An antibody Fv against a DUF523 domain-containing protein

The surface covered by this antibody Fv was made from two separate stretches of its target, a DUF523 domain-containing protein from Desulfovibrionaceae. One stretch offered leucines on strands, along with a loop bearing an arginine and an aspartate. The other was a glycine-rich loop in which a phenylalanine sat among small polar residues.

The target sequence, which may be one domain of the protein: MEYVVSACLAGCHCRYDGKTTPDEHVLELVRQGRALPLCPEQLGGLPTPRSPFELLQGCALDRDGNDITPAMLHGVDEAMHLVRLAGCTRAILKSRSPSCGFGIIYDGTFSGIQVAGNGLFADRLHREGVVVESLDASPVD

The starting Fv: VH: DVQLVESGGGLVQPGGSLRLSCTVSGISISNYRMTWVRQAPGKGLEYIGYINADGDTDYADSVKGRFTISKDTSKNTVYLQMNSLRAEDTAVYYCARFSSESVALDLWGQGTLVTVSS VL: DIQMTQSPSTLSASVGDRVTITCQSSQNLRPNNVLSWYQQKPGKAPKLLIYWASSLQSGVPSRFSGSGSGTEFTLTISSLQPDDFATYYCAGLGKGQRETFGQGTKLEIK

Here is the predicted structure of the unmutated complex.
Amino acid sequence: MEYVVSACLAGCHCRYDGKTTPDEHVLELVRQGRALPLCPEQLGGLPTPRSPFELLQGCALDRDGNDITPAMLHGVDEAMHLVRLAGCTRAILKSRSPSCGFGIIYDGTFSGIQVAGNGLFADRLHREGVVVESLDASPVD
Amino acid sequence: DVQLVESGGGLVQPGGSLRLSCTVSGISISNYRMTWVRQAPGKGLEYIGYINADGDTDYADSVKGRFTISKDTSKNTVYLQMNSLRAEDTAVYYCARFSSESVALDLWGQGTLVTVSS
Amino acid sequence: DIQMTQSPSTLSASVGDRVTITCQSSQNLRPNNVLSWYQQKPGKAPKLLIYWASSLQSGVPSRFSGSGSGTEFTLTISSLQPDDFATYYCAGLGKGQRETFGQGTKLEIK
């Protein structure tokens, strides 16, 4: 497959709030068998819905202060296994997500402040030479 | 220089209302979480609530439903609206800036005294 | 809900003494150990001394240091100066991103 995509962009209800962010271009890539939809957070065993998390100094912390870093690292490892197996060279990922954001993420304090940085999955893809694109989309039910 | 100045404190009867202001200079409040902390006479520091950069708020259980935090970014000012005031709300009220780098309150105003007494 | 317990409540010491104040969290604060220490003098606002358990805030004298991890943290003043007689508070970042303060430690002249 040419692409890996955030599963919420492919119409899966896998966001932390249980919503989806479908994108028609991403949907068409999946219909064509050109895109592999993944949710690193669910692959790490996180439920849907779940508490949102942000990255602080490389640690994944939810709003209640629970450290979910081990779950997220496991989920990213599993996602990368599938990316390598499928031979993906490109990625279309949901913007600002602590797992999928590329170039811009939240600052780790749930303050609403955005900073330069990458989500855990986006960063791993980028370091392995996958061409990462970021996509804004509004969540729907 | 960064400066936080609280105002609007005073004497108020139980059941009354009062609005405090925190006027900020030297930084934009739109870039920071702003926090209210109070200190009853002779007592320790007590978290009251915050307003995030994006406008989301949180409140301590002791004040939830009675206090409201808001802001006016054009005036660079944070507000604490206090309703249904009780004697135990008597305190010095501080506003403070939350720093995401230190994950702490790194700048404080000088405080404003609120006295709730018949 | 996170609780922060300081000890001692009051500490008497002389100029030149080494002073240690402890803070215990009801929750494990690892891996980030988001715990801060504040100094407050009478009639003044608190002042941040230490953040991230052990990082010294800019402008704070090097005689102040913080240590600890998880549930137990300490503030140390290596050689007490006249300016250091004050009340000290620890604070942790708990559920809902709330700052939760300890009850304070008053450091008095012996």

Binder residues are marked HC for the heavy chain or LC for the light chain, and unmarked residues belong to the target. Numbering is sequential along each chain and follows no antibody scheme. All structures and outcomes were computed, with each verdict resting on a prediction model's assessment of the interface and none on an experiment. Each trial changed the best design so far, called the template.

At the start, the heavy chain held the loop from D107 to S111, largely through hydrogen bonds to its backbone. The light chain lay mainly over the stretch from L56 to D67.

Trial 1 made HC R33->N + HC D54->P. The arginine, in CDR-H1, had hydrogen-bonded to the backbone of T109 and F110, while the aspartate, in CDR-H2, only grazed S111 and G112. The pair was predicted to impair binding severely, and the Fv could no longer be placed reliably on the target. Asparagine was probably too short to replace the arginine, although proline may also have distorted CDR-H2.

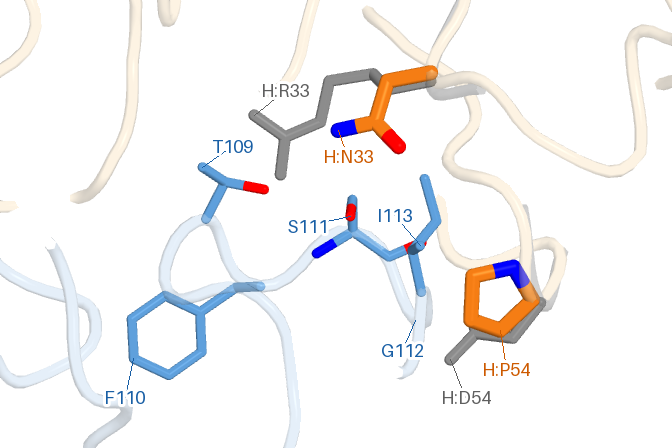
HC R33->N + HC D54->P superimposed beside target T109 to I113, with old side chains in gray, new ones in orange and target residues in blue. Each close-up shows one of several predicted models, with close polar atoms joined by dashes; some don't hold up in repeat predictions, and the text doesn't count them.

Trial 2 combined HC Y32->N + HC A104->S + LC R30->Y. The CDR-H1 tyrosine had brushed I113, and neither the CDR-H3 alanine nor the CDR-L1 arginine had a consistent partner on the target. Predicted affinity increased, and this design became the template. HC N32 still only brushed I113, and the other new residues made no lasting contact, so the contacts did not explain the gain or single out a responsible change.

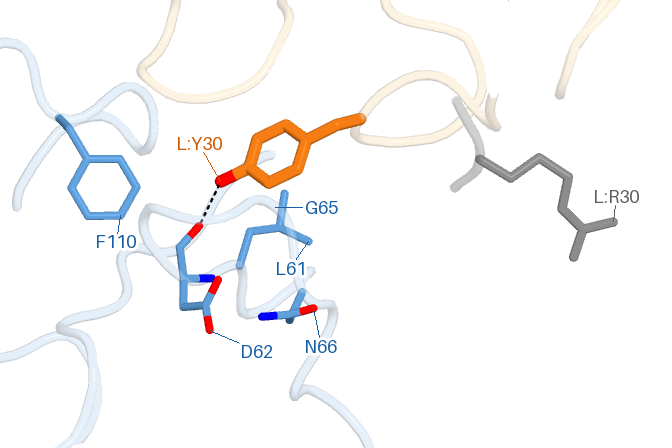
LC R30->Y, superimposed near target L61, D62, G65 and F110.

In trial 3 the changes were LC P31->G + LC Q97->P. In the template, the CDR-L1 proline had no settled contact, and the CDR-L3 glutamine rested against T109 and F110. The variant outperformed the template in silico, and both changes were carried forward. LC G31 lightly touched L61, and LC P97 kept the packing on T109 and F110. In this design LC Y30 also lay against the target. Glycine may have let its neighbor settle there, or proline may have stiffened CDR-L3, but the two changes were not tested apart.

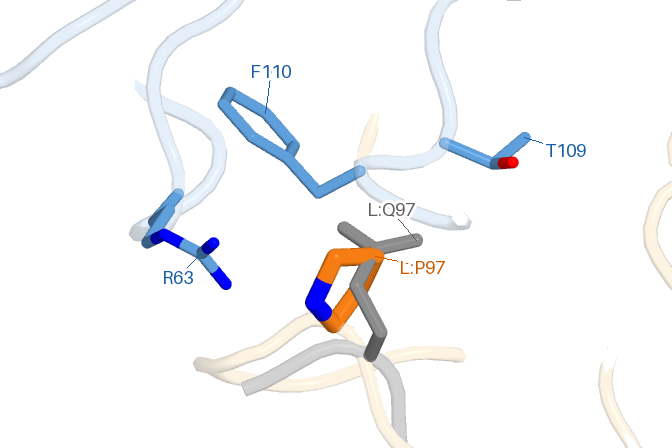
LC Q97->P beside target R63, T109 and F110.

Trial 4 tested HC Y50->I alone. This CDR-H2 tyrosine had hydrogen-bonded to R63 in the starting design but now made only glancing contact with it. The change was predicted to destabilize the complex greatly, and no dependable binding geometry emerged. So light a contact hardly accounted for the loss. The ring may have supported the surrounding binder loops in a way that a shorter, branched side chain could not.

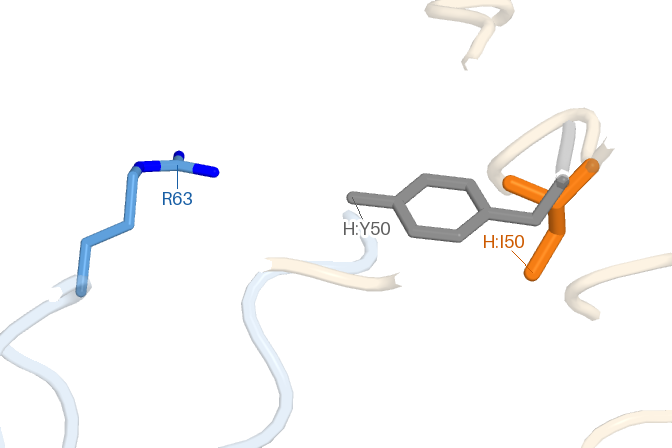
HC Y50->I beside target R63.

Trial 5 introduced LC G96->V in CDR-L3, where the glycine had used its backbone to hydrogen-bond with R63, including the main chain of that residue. Predicted affinity was essentially unchanged, and the template kept its glycine. Valine preserved the same bonds and added no contact, as might be expected where the backbone does the work.

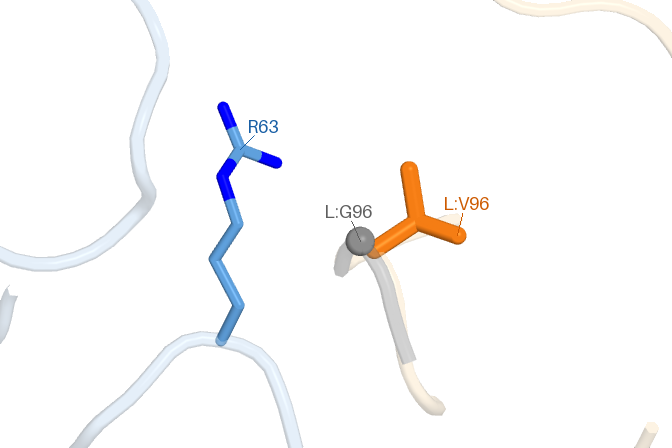
LC G96->V next to target R63.

Trial 6 made the single change HC R33->M. The arginine had bonded to the backbone of T109 and F110 and leaned on S111. Predicted affinity decreased sharply. Methionine still lay against S111, but the hydrogen bonds were gone, and LC P97 lost its packing on T109 as well. Methionine offers much of arginine's length with none of its donors, which suggested that the guanidinium group was what held this target loop in place.

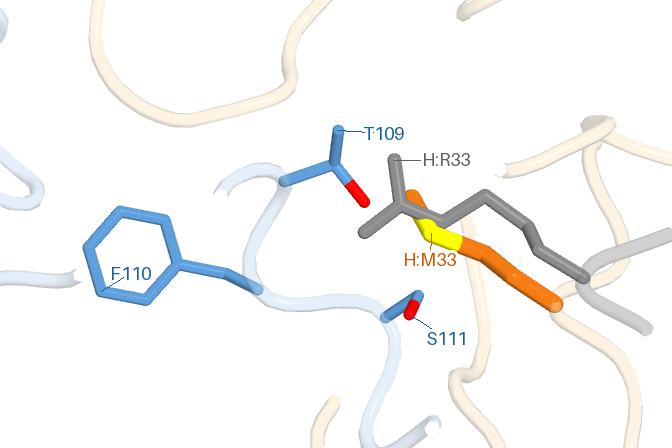
HC R33->M with target T109, F110 and S111.

Trial 7 brought together HC Y50->Q + LC K95->F + LC P97->E. The tyrosine had skimmed R63, the CDR-L3 lysine had lain against D64, and the proline had packed against T109 and F110. This variant underperformed badly in silico and had no convincing docked arrangement. Plausible causes included losing the tyrosine ring, removing a positive charge beside D64 and pressing a carboxylate against F110.

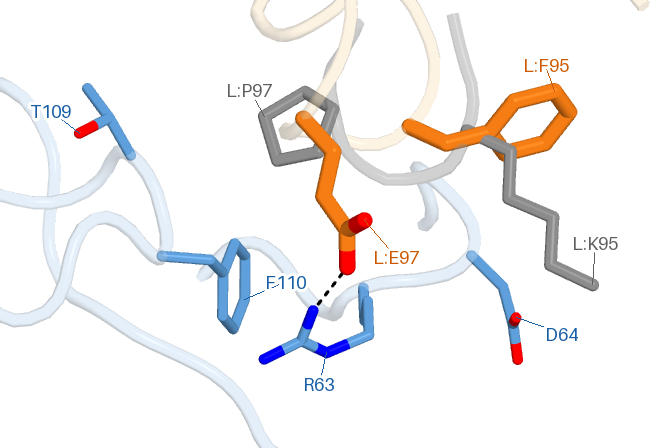
LC K95->F + LC P97->E with target R63, D64, T109 and F110.

For trial 8 the changes were HC R33->Y + LC Y30->F + LC P97->A. The arginine had bonded to the backbone of T109 and F110, the same residues that the proline touched. LC Y30 had nestled against L56, L61 and G65 while hydrogen-bonding to the backbone of G108. Together the changes were predicted to impair binding heavily, leaving the position of the Fv uncertain. Losing the arginine may have been enough, given trial 6, so the cost of removing the tyrosine hydroxyl or the proline ring remained unknown.

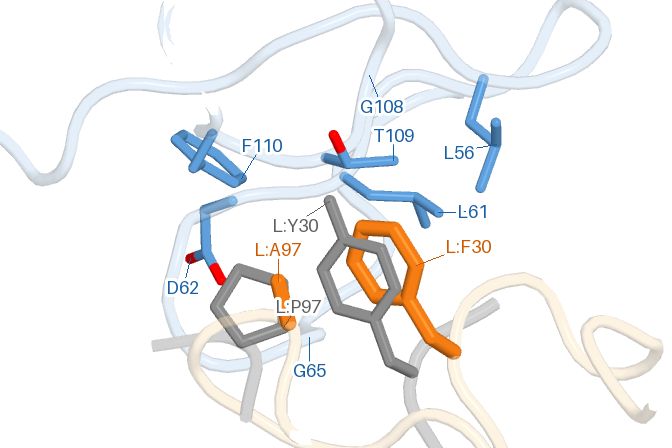
LC Y30->F + LC P97->A among target L56, L61, G65, G108, T109 and F110.

Trial 9 made HC S100->K + LC Y30->M + LC K95->Y. The CDR-H3 serine had sat against D107 and hydrogen-bonded to it, the tyrosine had bridged the leucines and G108, and the lysine had touched D64. A large destabilization of the complex was predicted, with no trustworthy structure from which to read new contacts. A lysine near D107 looks attractive by charge, but it may have been too long for the serine's place, and both light-chain changes removed contacting side chains too.

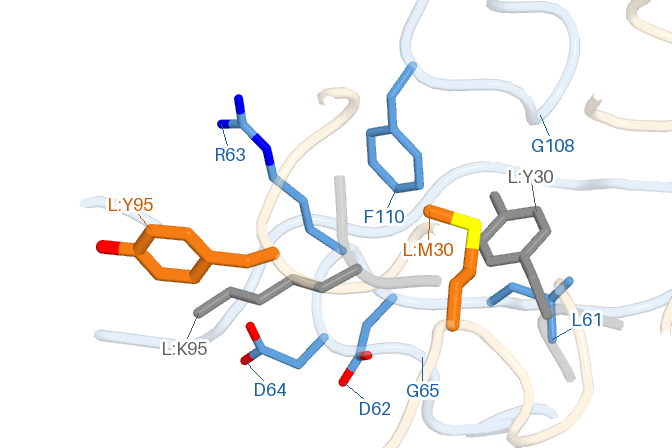
LC Y30->M + LC K95->Y near target L61, D64, G65 and G108.

Trial 10 paired HC N31->T + LC Y30->I. The CDR-H1 asparagine had only just reached I113, whereas the tyrosine had contacted L56, L61, G65 and the G108 backbone. Predicted affinity fell steeply, and the binding orientation was unresolved. The tyrosine was the likelier source of the loss, since isoleucine is hydrophobic but lacks its reach, flat face and hydroxyl. A contribution from the threonine could not be excluded.

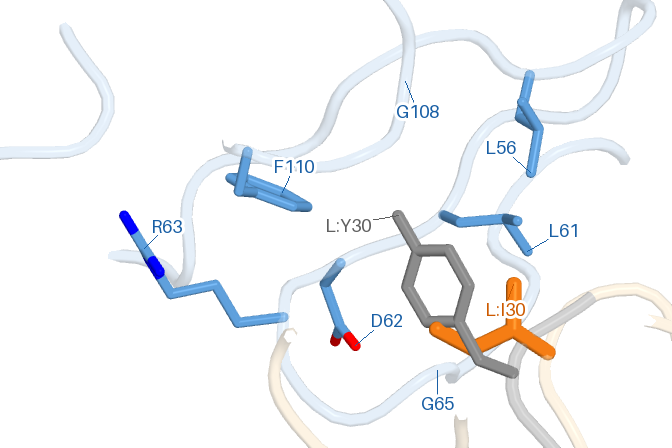
LC Y30->I, superimposed near target L56, L61, G65 and G108.

Trial 11 tried HC N31->S + HC A53->G. The asparagine had grazed I113, and the CDR-H2 alanine had shared a main-chain hydrogen bond with S111. The design underperformed the template by a wide margin in silico. Serine kept the faint contact with I113, but glycine lost the bond and scarcely met S111. Glycine has the backbone atoms needed for that bond, so its extra flexibility may have let the loop slip out of position, although the change was not isolated.

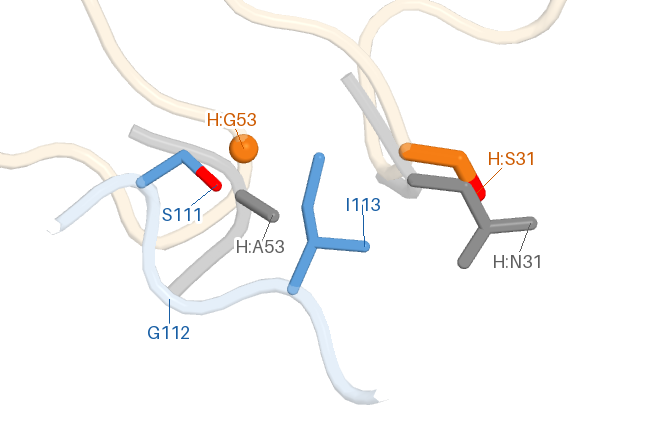
HC N31->S + HC A53->G beside target S111, G112 and I113.

Trial 12 made LC P97->R, replacing the ring that had rested on T109 and F110. This was predicted to impair binding strongly. The arginine still lay against F110, but it gave up the packing on T109 and brought its positive charge close to R63. Repulsion was a likely reason, perhaps compounded by a looser CDR-L3.

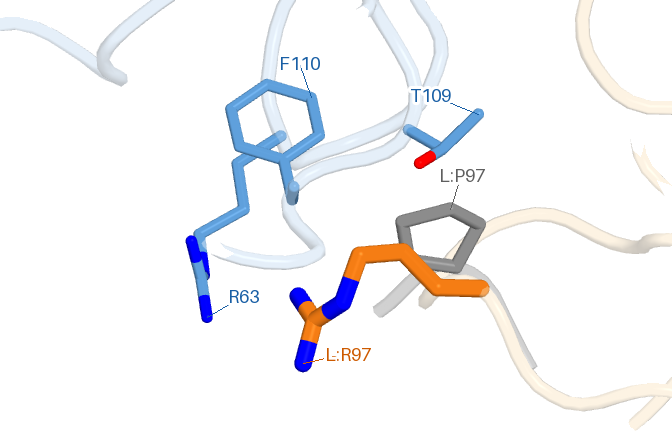
LC P97->R with target R63, T109 and F110.

In trial 13, HC S100->G + LC W52->S trimmed two side chains. The serine had hydrogen-bonded to D107, and the CDR-L2 tryptophan had covered L56 and Q57. Predicted affinity decreased, though less drastically than in the preceding trial. HC G100 made only faint contact with D107 and T109, as did LC S52 with Q57. The missing hydroxyl, the missing aromatic surface or both could have been responsible.

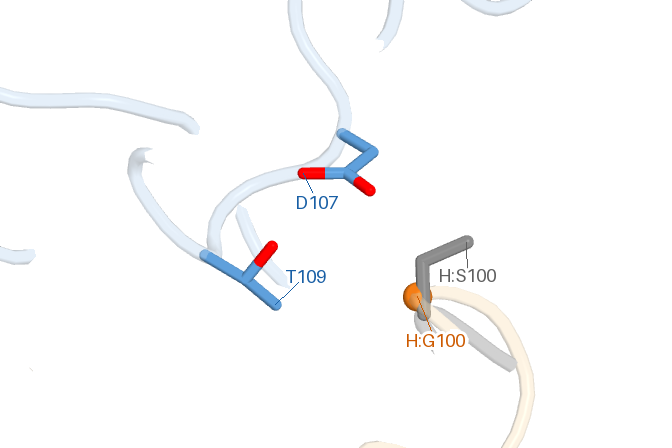
HC S100->G beside target D107 and T109.

Trial 14 combined HC R33->W + HC N52->Q + LC G96->D. The arginine had bonded to the T109 and F110 backbone, the CDR-H2 asparagine had bonded to the F110 backbone while touching S111, and the glycine had paired with R63. The set was predicted to destabilize the complex severely, and no credible placement was found. Tryptophan and the longer glutamine probably disturbed the hydrogen-bond geometry around F110, and any attraction between the new aspartate and R63 did not compensate.

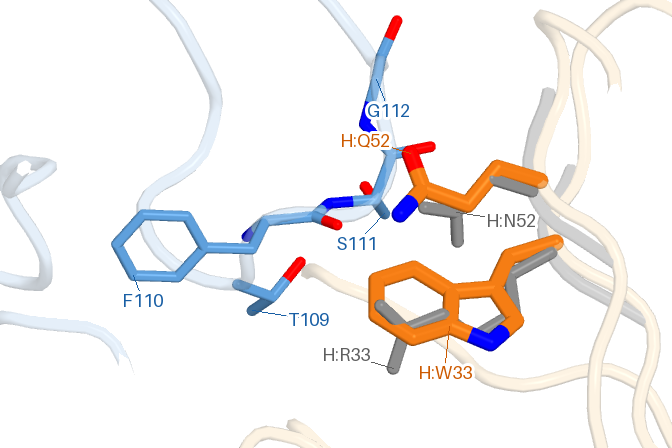
HC R33->W + HC N52->Q, superimposed beside target T109 to G112.

Trial 15 tested HC F98->L in CDR-H3, where the phenylalanine had pressed against T109. The change was predicted to improve binding and was taken into the template. Leucine itself only skimmed T109 and S111, but HC R33 gained a hydrogen bond to S111. The smaller hydrophobic side chain may have left room for the arginine and the target loop to fit together better.

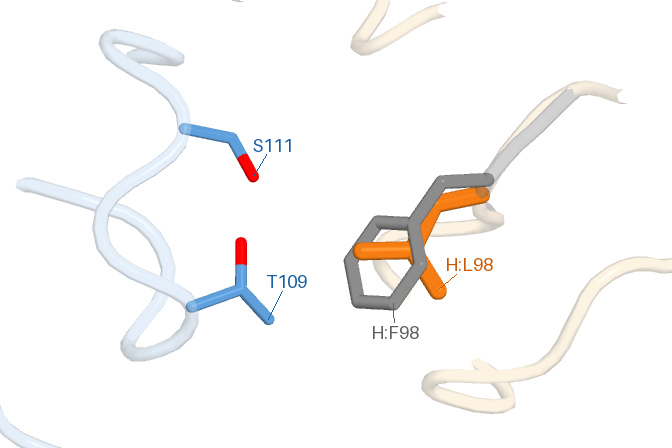
HC F98->L with target T109 and S111.

Trial 16 made HC R33->L + LC Y30->G + LC G94->R. The arginine had been bonded to T109, F110 and S111. The tyrosine had packed against L56, L61, G65, G108 and F110 and bonded to the G108 backbone, while the CDR-L3 glycine had no regular contact. The variant fell far short of the template in silico and could not be docked with confidence. Stripping a central contact residue from each chain probably sufficed, which left the effect of the new arginine unclear.

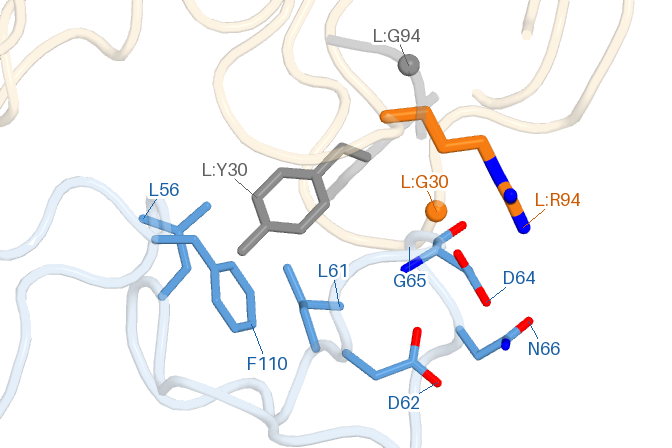
LC Y30->G + LC G94->R, superimposed near target L56, L61, D64, G65 and F110.

Trial 17 introduced LC G96->F at the glycine whose backbone had bonded to R63. Predicted affinity decreased greatly, and the complex had no well-defined arrangement. Because valine had been tolerated here in an earlier template, a strict need for glycine seemed unlikely. The larger ring more probably crowded the site and disrupted the backbone pairing.

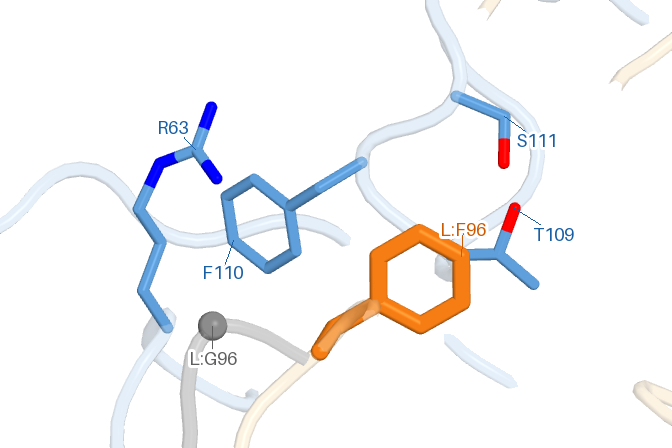
LC G96->F, superimposed near target R63, T109, F110 and S111.

The best design overall came from trial 15 and carried HC Y32->N + HC F98->L + HC A104->S + LC R30->Y + LC P31->G + LC Q97->P. It far outperformed the starting Fv in silico, although its interface was predicted with only moderate confidence.

Its sequence: VH: DVQLVESGGGLVQPGGSLRLSCTVSGISISNNRMTWVRQAPGKGLEYIGYINADGDTDYADSVKGRFTISKDTSKNTVYLQMNSLRAEDTAVYYCARLSSESVSLDLWGQGTLVTVSS VL: DIQMTQSPSTLSASVGDRVTITCQSSQNLYGNNVLSWYQQKPGKAPKLLIYWASSLQSGVPSRFSGSGSGTEFTLTISSLQPDDFATYYCAGLGKGPRETFGQGTKLEIK

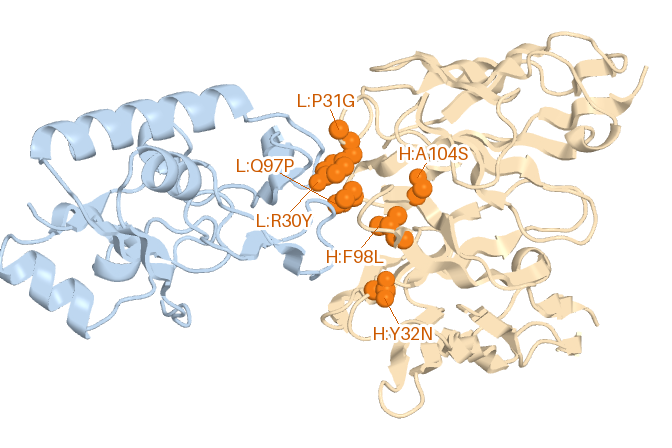
The whole final complex, with the target in pale blue, the binder in pale orange and the side chains that differ from the start as orange spheres.

Against this target, the predictions favored a binder that hydrogen-bonds along the loop from D107 to S111. The clearest requirement was arginine at HC 33, and every variant lacking it fared far worse. Asparagine at HC 52, alanine at HC 53 and a small hydroxyl side chain at HC 100 supplied further bonds, though these were changed only in combination. Near T109, where HC V103 also packed, leucine was preferred to phenylalanine at HC 98.

On the light chain, the favored design had tyrosine at LC 30 spanning both target stretches, tryptophan at LC 52 over L56 and Q57, lysine at LC 95 beside D64 and proline at LC 97 against F110, again judged mostly from combined changes. Glycine or valine at LC 96 preserved the backbone pairing with R63. The predictions argued against a bulky ring at LC 96, a positive charge at LC 97 and probably glycine at HC 53. They also argued against replacing HC Y50, however slight its direct contact appeared.